The target is a ribosomal protein eL8/eL30/eS12/Gadd45 domain-containing protein from Acholeplasmataceae.

Target sequence: MEKTSALQVLGLANRANELVLGYDPVLSSIQKNKVKLVLIASDASSKTKDTFSKKCFFYKIEMLVVFTSSELSQALGRKTKIVGIKDQGFGELIKKRIEVK

Starting antibody Fv, numbered sequentially along each chain: VH: EVQLVESGGGLVQPGGSLRLSCAASGYTFSDYDIHWVRQAPGKGLEWIGGIILEIGKTIFSPKFKGRFTISADTSKNTAYLQMNSLRAEDTAVYYCARVLDNGSFDYWGQGTLVTVSS VL: DIQMTQSPSSLSASVGDRVTITCRASSSIKLFGVHWYQQKPGKAPKLLIYSDSNLQSGVPSRFSGSRSGTDFTLTISSLQPEDFATYYCQQFMLAFTFGQGTKVEIK

Modelled complex:
Amino acid sequence: MEKTSALQVLGLANRANELVLGYDPVLSSIQKNKVKLVLIASDASSKTKDTFSKKCFFYKIEMLVVFTSSELSQALGRKTKIVGIKDQGFGELIKKRIEVK
Amino acid sequence: EVQLVESGGGLVQPGGSLRLSCAASGYTFSDYDIHWVRQAPGKGLEWIGGIILEIGKTIFSPKFKGRFTISADTSKNTAYLQMNSLRAEDTAVYYCARVLDNGSFDYWGQGTLVTVSS
Amino acid sequence: DIQMTQSPSSLSASVGDRVTITCRASSSIKLFGVHWYQQKPGKAPKLLIYSDSNLQSGVPSRFSGSRSGTDFTLTISSLQPEDFATYYCQQFMLAFTFGQGTKVEIK
Repeated sequence: MEKTSALQVLGLANRANELVLGYDPVLSSIQKNKVKLVLIASDASSKTKDTFSKKCFFYKIEMLVVFTSSELSQALGRKTKIVGIKDQGFGELIKKRIEVK
Repeated sequence: EVQLVESGGGLVQPGGSLRLSCAASGYTFSDYDIHWVRQAPGKGLEWIGGIILEIGKTIFSPKFKGRFTISADTSKNTAYLQMNSLRAEDTAVYYCARVLDNGSFDYWGQGTLVTVSS
Repeated sequence: DIQMTQSPSSLSASVGDRVTITCRASSSIKLFGVHWYQQKPGKAPKLLIYSDSNLQSGVPSRFSGSRSGTDFTLTISSLQPEDFATYYCQQFMLAFTFGQGTKVEIK
């Protein structure tokens, strides 16, 4: 399951302390160019998706909408809808696992 | 055909350091993760940490972070466990194992014994 | 972190017996499979079942695995002499956690 593989990598990145979680911390990290990839839950509000889409576009940070909040929360062991990945390597690996058919 | 061989175990005094090696063969080394698991005499399996070779990043059980480090040399198909500030309770057989994307440990080395004693 | 509690800790059985070992997760791990290992004295663990119910290559069909909620089960349908060993479950959500082991001994 390609989705499960990407979510497992997300959990590993969390264990490695390479994530930022939550609306305000991720938004701040985007503005400070401290994240390489942003994941927004597919069931996040249109307003939230729009806000982060605009910020990611302005700061040239890639944003993906692939996982539900339930999937993100189970992978990370806490409720979350918004995830920033600080490390380039983890970011690239997560994208690679999402794209595997 | 996949083989993992640990080495570097032995007797060490408390407070000492030891580096274990895990030599891999029979597969593309950088395509898989290598993890370390230990087993104290008569006890169960305890995960220490691992290295994600594709990206060169390490992860640790909170219990071992700070005292143990993990590295690899891809030119030698070898992973390493550096253990510092060793204590008697670190006496165990240390295994390296290959870990798949599904989180299973599909091939294990034979283990190397580390004894921490005065 | 997720705790994996095995039961029983040990059991005695005869060749030919049906043996069931249970592993319970402390919280839901719906998205992630549980793996099972066999370890004989003085030997490394050997992967037996991966992702709840899939047999690793070379593992006899008398071994099977299943899941019900947070309970995971390893079954040996007809115990053979070579099956006397310690069995471990393992999960990998957030971290890699092994159960404490179940020793299967000859009666």

All structures and outcomes here are computed predictions, with no affinity measurements behind them.

## Mutant 1

With the starting antibody as the reference, what do heavy-chain I52Y and D101E and light-chain S28I do together?

They are predicted to weaken binding greatly. In the reference, heavy-chain I52 rests against target L12 and F90, heavy-chain D101 forms a salt bridge with target R97, and light-chain S28 has a backbone hydrogen bond with target Q74. The mutant cannot be placed reliably on the target, and no single mutation can be blamed.

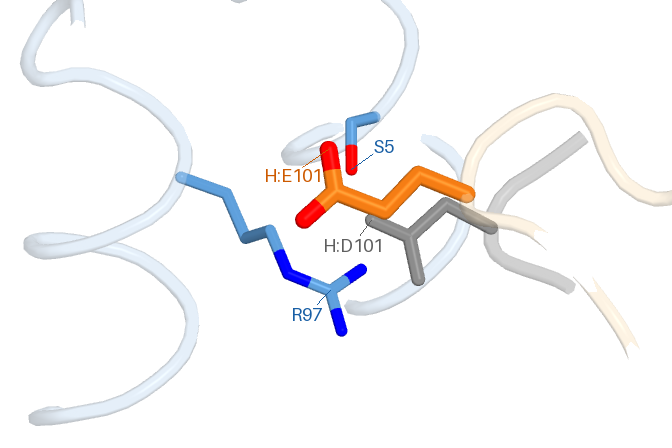
Heavy-chain D101E beside target S5 and R97, with the old side chain gray, the new one orange and target residues blue. Throughout, dashed lines are the polar contacts of just the one model drawn; the text follows the consensus of the predictions, so the two can differ.

## Mutant 2

How does light-chain L31N, in CDR-L1, compare with the reference?

It ranks far worse. The leucine lies against target E71 and Q74, whereas asparagine only grazes target T4. Heavy-chain contacts with target L12, A16 and D87 also loosen. The nonpolar leucine may help seat the whole antibody in a way the polar amide cannot.

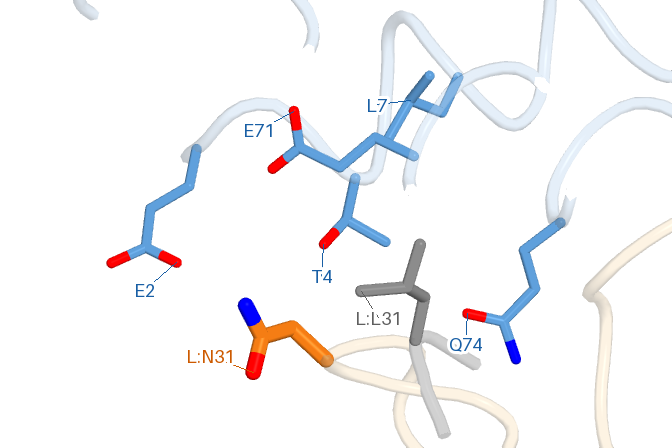
Light-chain L31N with target T4, E71 and Q74.

## Mutant 3

What follows from combining heavy-chain K57R and D101E with light-chain A95P?

Predicted binding weakens. Heavy-chain R57 keeps the salt bridge to target D87 and adds one to E18, while heavy-chain E101 still pairs with target R97 and gains a hydrogen bond to S5. Light-chain residue 95 only brushes target R15 in either form, but R15 loses its salt bridge with light-chain D1 and its backbone hydrogen bond with light-chain L94. These losses may outweigh the new polar contacts, though the mutations' effects cannot be separated.

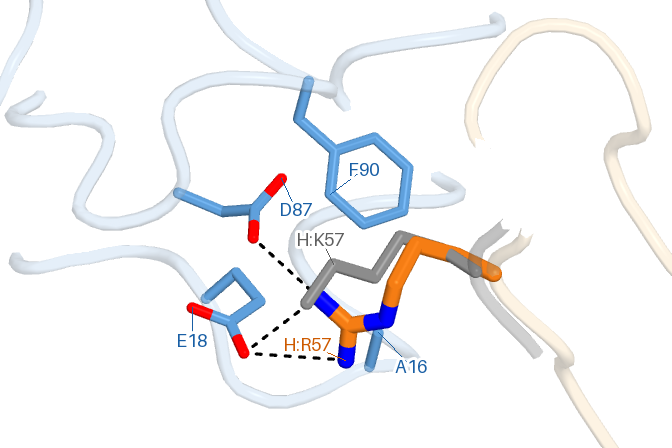
Heavy-chain K57R among target E18, D87 and F90.

## Mutant 4

Where does a mutant carrying heavy-chain D101P and light-chain K30Y and M93R rank?

It ranks better and becomes the reference, with all three mutations carried forward. In CDR-H3, proline stays against target R97 without the aspartate's salt bridge. In CDR-L3, arginine keeps the methionine's contact with target Q74 and adds a hydrogen bond to its backbone. Light-chain residue 30 remains at the fringe of that glutamine. The new hydrogen bond is a plausible contributor, but its effect is not isolated.

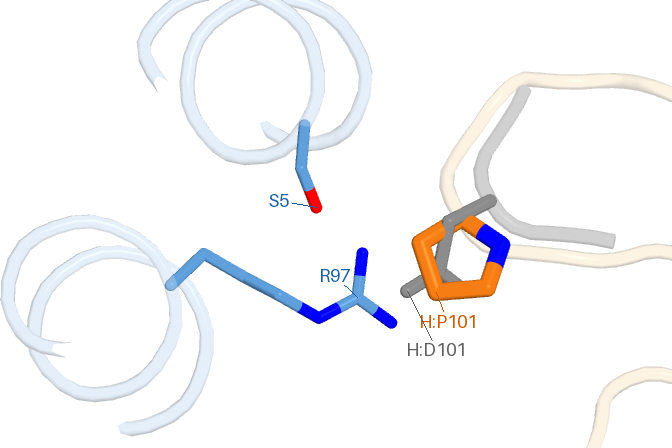
Heavy-chain D101P next to target S5 and R97.

## Mutant 5

What is the effect of light-chain L94M, in CDR-L3?

It is predicted to strengthen binding, and it joins the reference. Methionine preserves the leucine's contacts with target G11 and L76 and the backbone hydrogen bond to R15, and it also reaches A75. Its unbranched, flexible side chain may fit this largely nonpolar patch more comfortably.

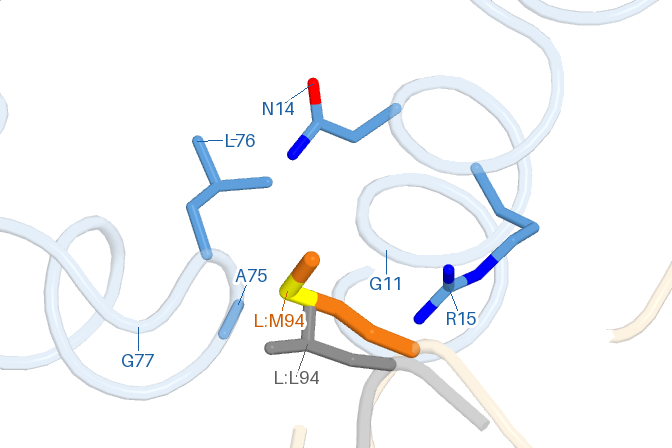
Light-chain L94M with target G11, R15, A75 and L76.

## Mutant 6

How do heavy-chain E54P and T58I fare alongside light-chain M94W?

The combination ranks far worse. In the reference, heavy-chain E54 forms a salt bridge with target K96, heavy-chain T58 skims target A16, and light-chain M94 nestles against target G11, A75 and L76. Proline cannot supply the charge, and tryptophan may be too bulky for the methionine's site. Without a trustworthy model of the mutant complex, these explanations remain conjecture.

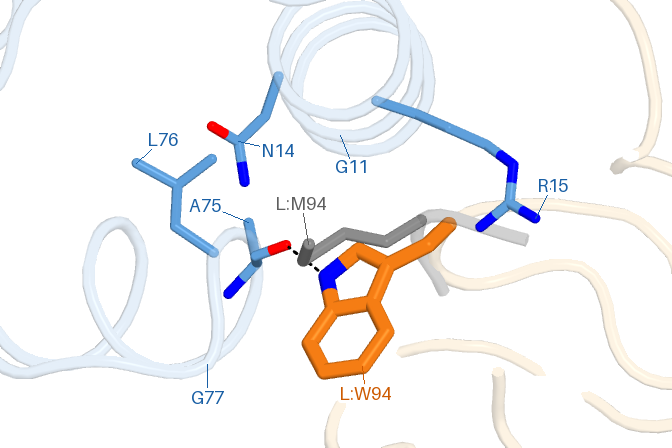
Light-chain M94W with target G11, R15, A75 and L76.

## Mutant 7

What happens when heavy-chain I59E adds a charge to CDR-H2?

Predicted binding falls sharply. Isoleucine contacts target L12 and R15, while glutamate keeps only L12 and forms no salt bridge with the arginine. Contacts shift elsewhere too, with light-chain M94 losing target A75. The site seems to call for a nonpolar surface, and a nearby positive charge does not guarantee that an acid will suit it.

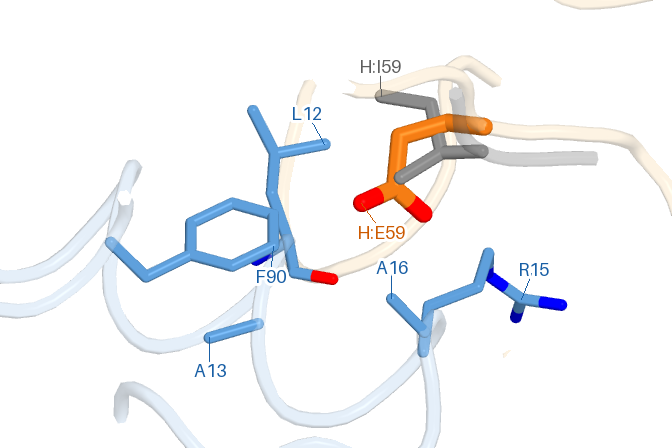
Heavy-chain I59E near target L12, R15 and A16.

## Mutant 8

What results from heavy-chain I52M and P101F together with light-chain F96M?

Binding is predicted to be much weaker. In the reference, heavy-chain I52 meets target F90, heavy-chain P101 meets target R97, and light-chain F96 meets target L12. All the replacements are nonpolar, so shape may be the problem, but the mutant's placement is too uncertain to show which change matters.

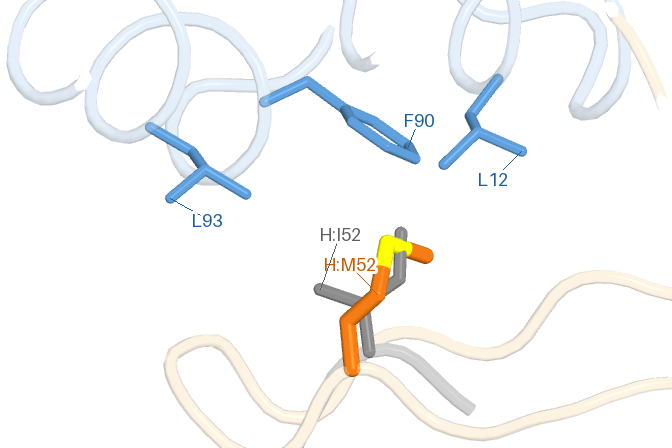
Heavy-chain I52M beside target L12, F90 and L93.

## Mutant 9

How does heavy-chain P101Y rank against the reference?

It ranks far worse. Tyrosine retains the proline's contact with target R97 and extends to M1 and S5. Meanwhile, light-chain F32 loses target T4 and A75, and light-chain L31 trades a backbone hydrogen bond to target T4 for contacts with L7 and A75. The large ring may nudge the target out of its fit with CDR-L1, so that a local gain carries a distant cost.

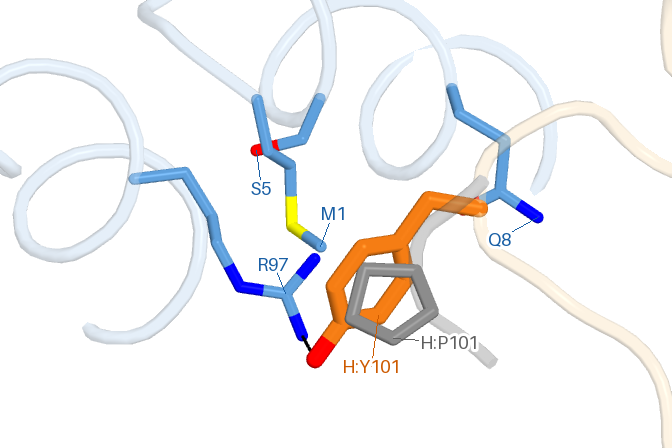
Heavy-chain P101Y with target M1, S5 and R97.

## Mutant 10

What does heavy-chain I52Y, in CDR-H2, do by itself?

It is predicted to weaken binding. Isoleucine sits against target F90, while tyrosine touches L12 and L93 instead. Target R97 gains a salt bridge with heavy-chain D33 but loses heavy-chain P101, and target A75 parts from light-chain F32 and R93. The aromatic ring probably needs more room than this hydrophobic site offers without rearrangement.

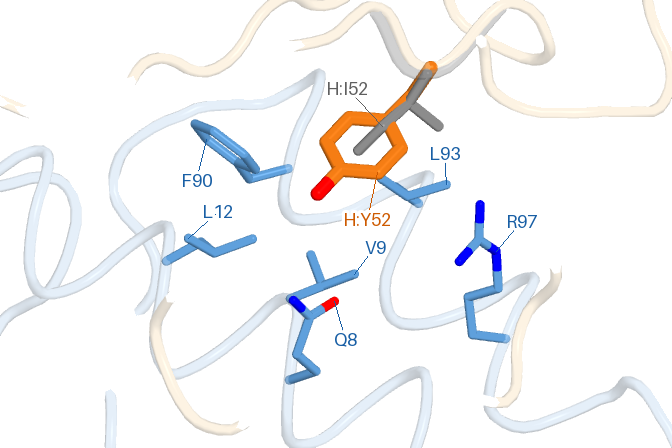
Heavy-chain I52Y near target L12, F90 and L93, with the old binder overlaid on the new pose.

## Mutant 11

How does the antibody respond to light-chain F32I, in CDR-L1?

The mutant ranks worse. Phenylalanine spans target T4, L7, Q8 and A75, whereas isoleucine makes no lasting contact. Hydrophobicity alone appears insufficient here, since linking these two helical stretches likely takes the reach and breadth of the ring.

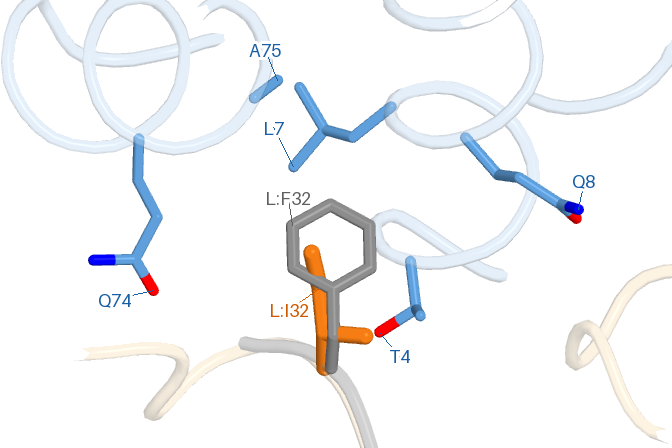
Light-chain F32I with target T4, L7, Q8 and A75.

## Mutant 12

What comes of light-chain I29D, in the same loop?

Predicted binding strengthens, and this mutant becomes the reference. Isoleucine only grazes target Q74, and aspartate is just as peripheral to Q74 and G77. Light-chain Y30 loses contact with target Q74, and light-chain L31 loses target E71 and its backbone hydrogen bond to T4. The contacts do not explain the gain, although a change in loop shape or attraction to the lysine-rich target is conceivable.

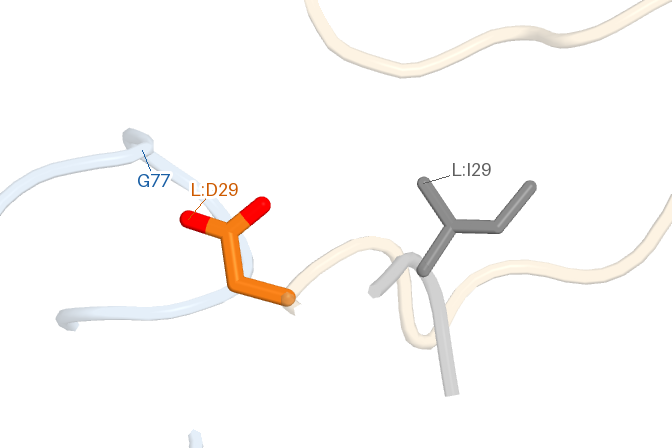
Light-chain I29D near target G77, with the old binder overlaid on the new pose.

## Mutant 13

Does light-chain L31I, a swap between isomers, change the ranking?

Yes, it ranks worse. Leucine leans on target Q74, but isoleucine holds no consistent contact. Its light-chain neighbors gain some, Y30 with target Q74 and F32 with target T4, without making up the difference. Branching closer to the backbone may keep the side chain from reaching the helix.

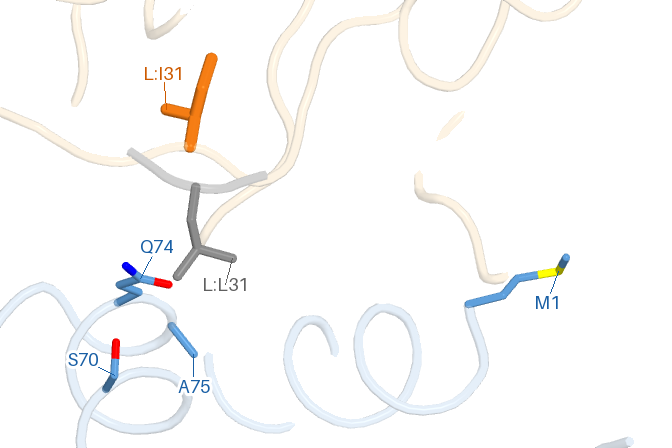
Light-chain L31I beside target S70, Q74 and A75.

## Mutant 14

What is the joint effect of heavy-chain I52V, I55A and P101L?

They are predicted to weaken binding substantially. On the heavy chain, V52 only brushes target F90, where isoleucine sits firmly, and A55 keeps target G89 and F90 but loses L93. Heavy-chain L101 touches target R97 as proline does. The smaller CDR-H2 side chains may leave the hydrophobic patch poorly covered, though the leucine could share the blame. A new salt bridge from heavy-chain K57 to target E18 does not compensate.

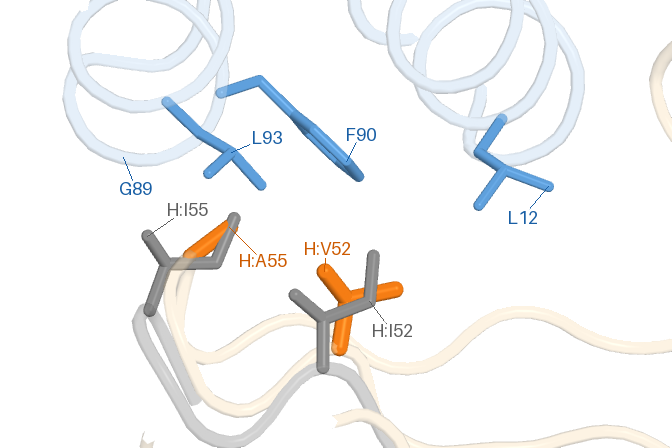
Heavy-chain I55A and I52V with target L12, G89, F90 and L93.

## Mutant 15

What happens when light-chain M94L restores the starting residue?

The reversion ranks worse. Both side chains contact target G11, N14 and L76, with the backbone hydrogen bond to R15 intact, and heavy-chain P101 even gains a backbone hydrogen bond to target S5. These contacts do not account for the loss. Still, the result agrees with mutant 5 and suggests that methionine's advantage lies in a subtler fit than simply reaching target A75.

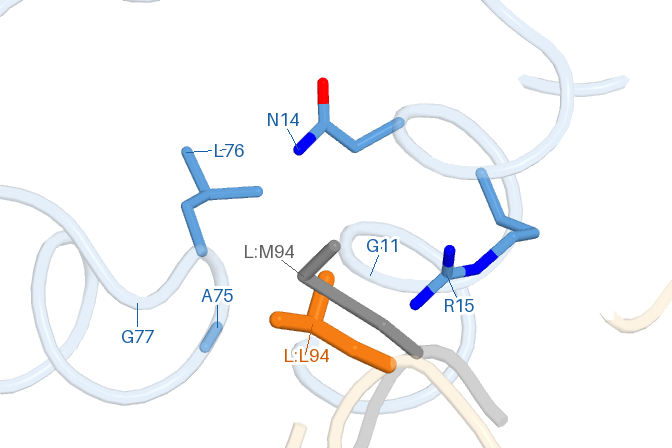
Light-chain M94L with target G11, N14, R15 and L76.

## Mutant 16

How do light-chain D29K, L31I and F32I fare together?

Predicted binding is far weaker. In the reference, light-chain D29 lies at the interface's edge, L31 meets target Q74, and F32 covers target M1, L7, Q8 and A75. The new K29 and I31 hold no persistent contact, and I32 merely skims target Q74 and A75. Light-chain R93 also loses its hydrogen bond to the target backbone. Each isoleucine mutation ranks worse alone, so both probably contribute, while the charge reversal's share is unknown.

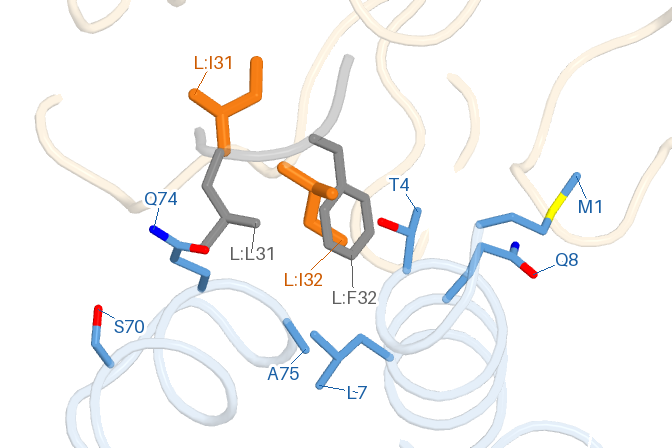
Light-chain F32I and L31I with target M1, L7, Q8, Q74 and A75.

## What the predictions favor

The best design is mutant 12, which ranks far better than the start and has a confidently modelled interface. It carries heavy-chain D101P and light-chain I29D, K30Y, M93R and L94M.

Final sequence: VH: EVQLVESGGGLVQPGGSLRLSCAASGYTFSDYDIHWVRQAPGKGLEWIGGIILEIGKTIFSPKFKGRFTISADTSKNTAYLQMNSLRAEDTAVYYCARVLPNGSFDYWGQGTLVTVSS VL: DIQMTQSPSSLSASVGDRVTITCRASSSDYLFGVHWYQQKPGKAPKLLIYSDSNLQSGVPSRFSGSRSGTDFTLTISSLQPEDFATYYCQQFRMAFTFGQGTKVEIK

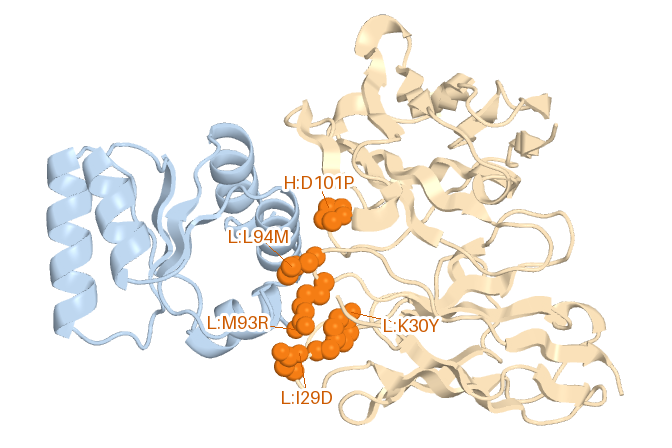
The final complex, with the target pale blue, the binder pale orange and side chains that differ from the start as orange spheres.

On the heavy chain, the predictions favor isoleucines at 52, 55 and 59, which together cover target L12, R15, G89, F90 and L93. Salt bridges border this patch, joining heavy-chain E54 to target K96 and R97, heavy-chain K57 to target D87, and light-chain D1 to target R15. At heavy-chain 101, compact proline is preferred to tyrosine.

On the light chain, they favor leucine at 31 against target Q74, an aromatic ring at 32 across target L7, Q8 and A75, and flexible methionine at 94 against target G11, N14 and L76. Light-chain F92 and F96 add aromatic contacts with target Q8 and L12, respectively. Light-chain D29 is favored for unclear reasons, while light-chain Y30 and R93 are supported only as a group with heavy-chain P101.

The predictions disfavor tyrosine at heavy-chain 52 or 101, glutamate at heavy-chain 59, asparagine or isoleucine at light-chain 31, and isoleucine at light-chain 32. Shrinking heavy-chain 52 and 55 is also suspect. Overall, they favor keeping both chains closely fitted to the target's helices over adding contacts that disturb that fit.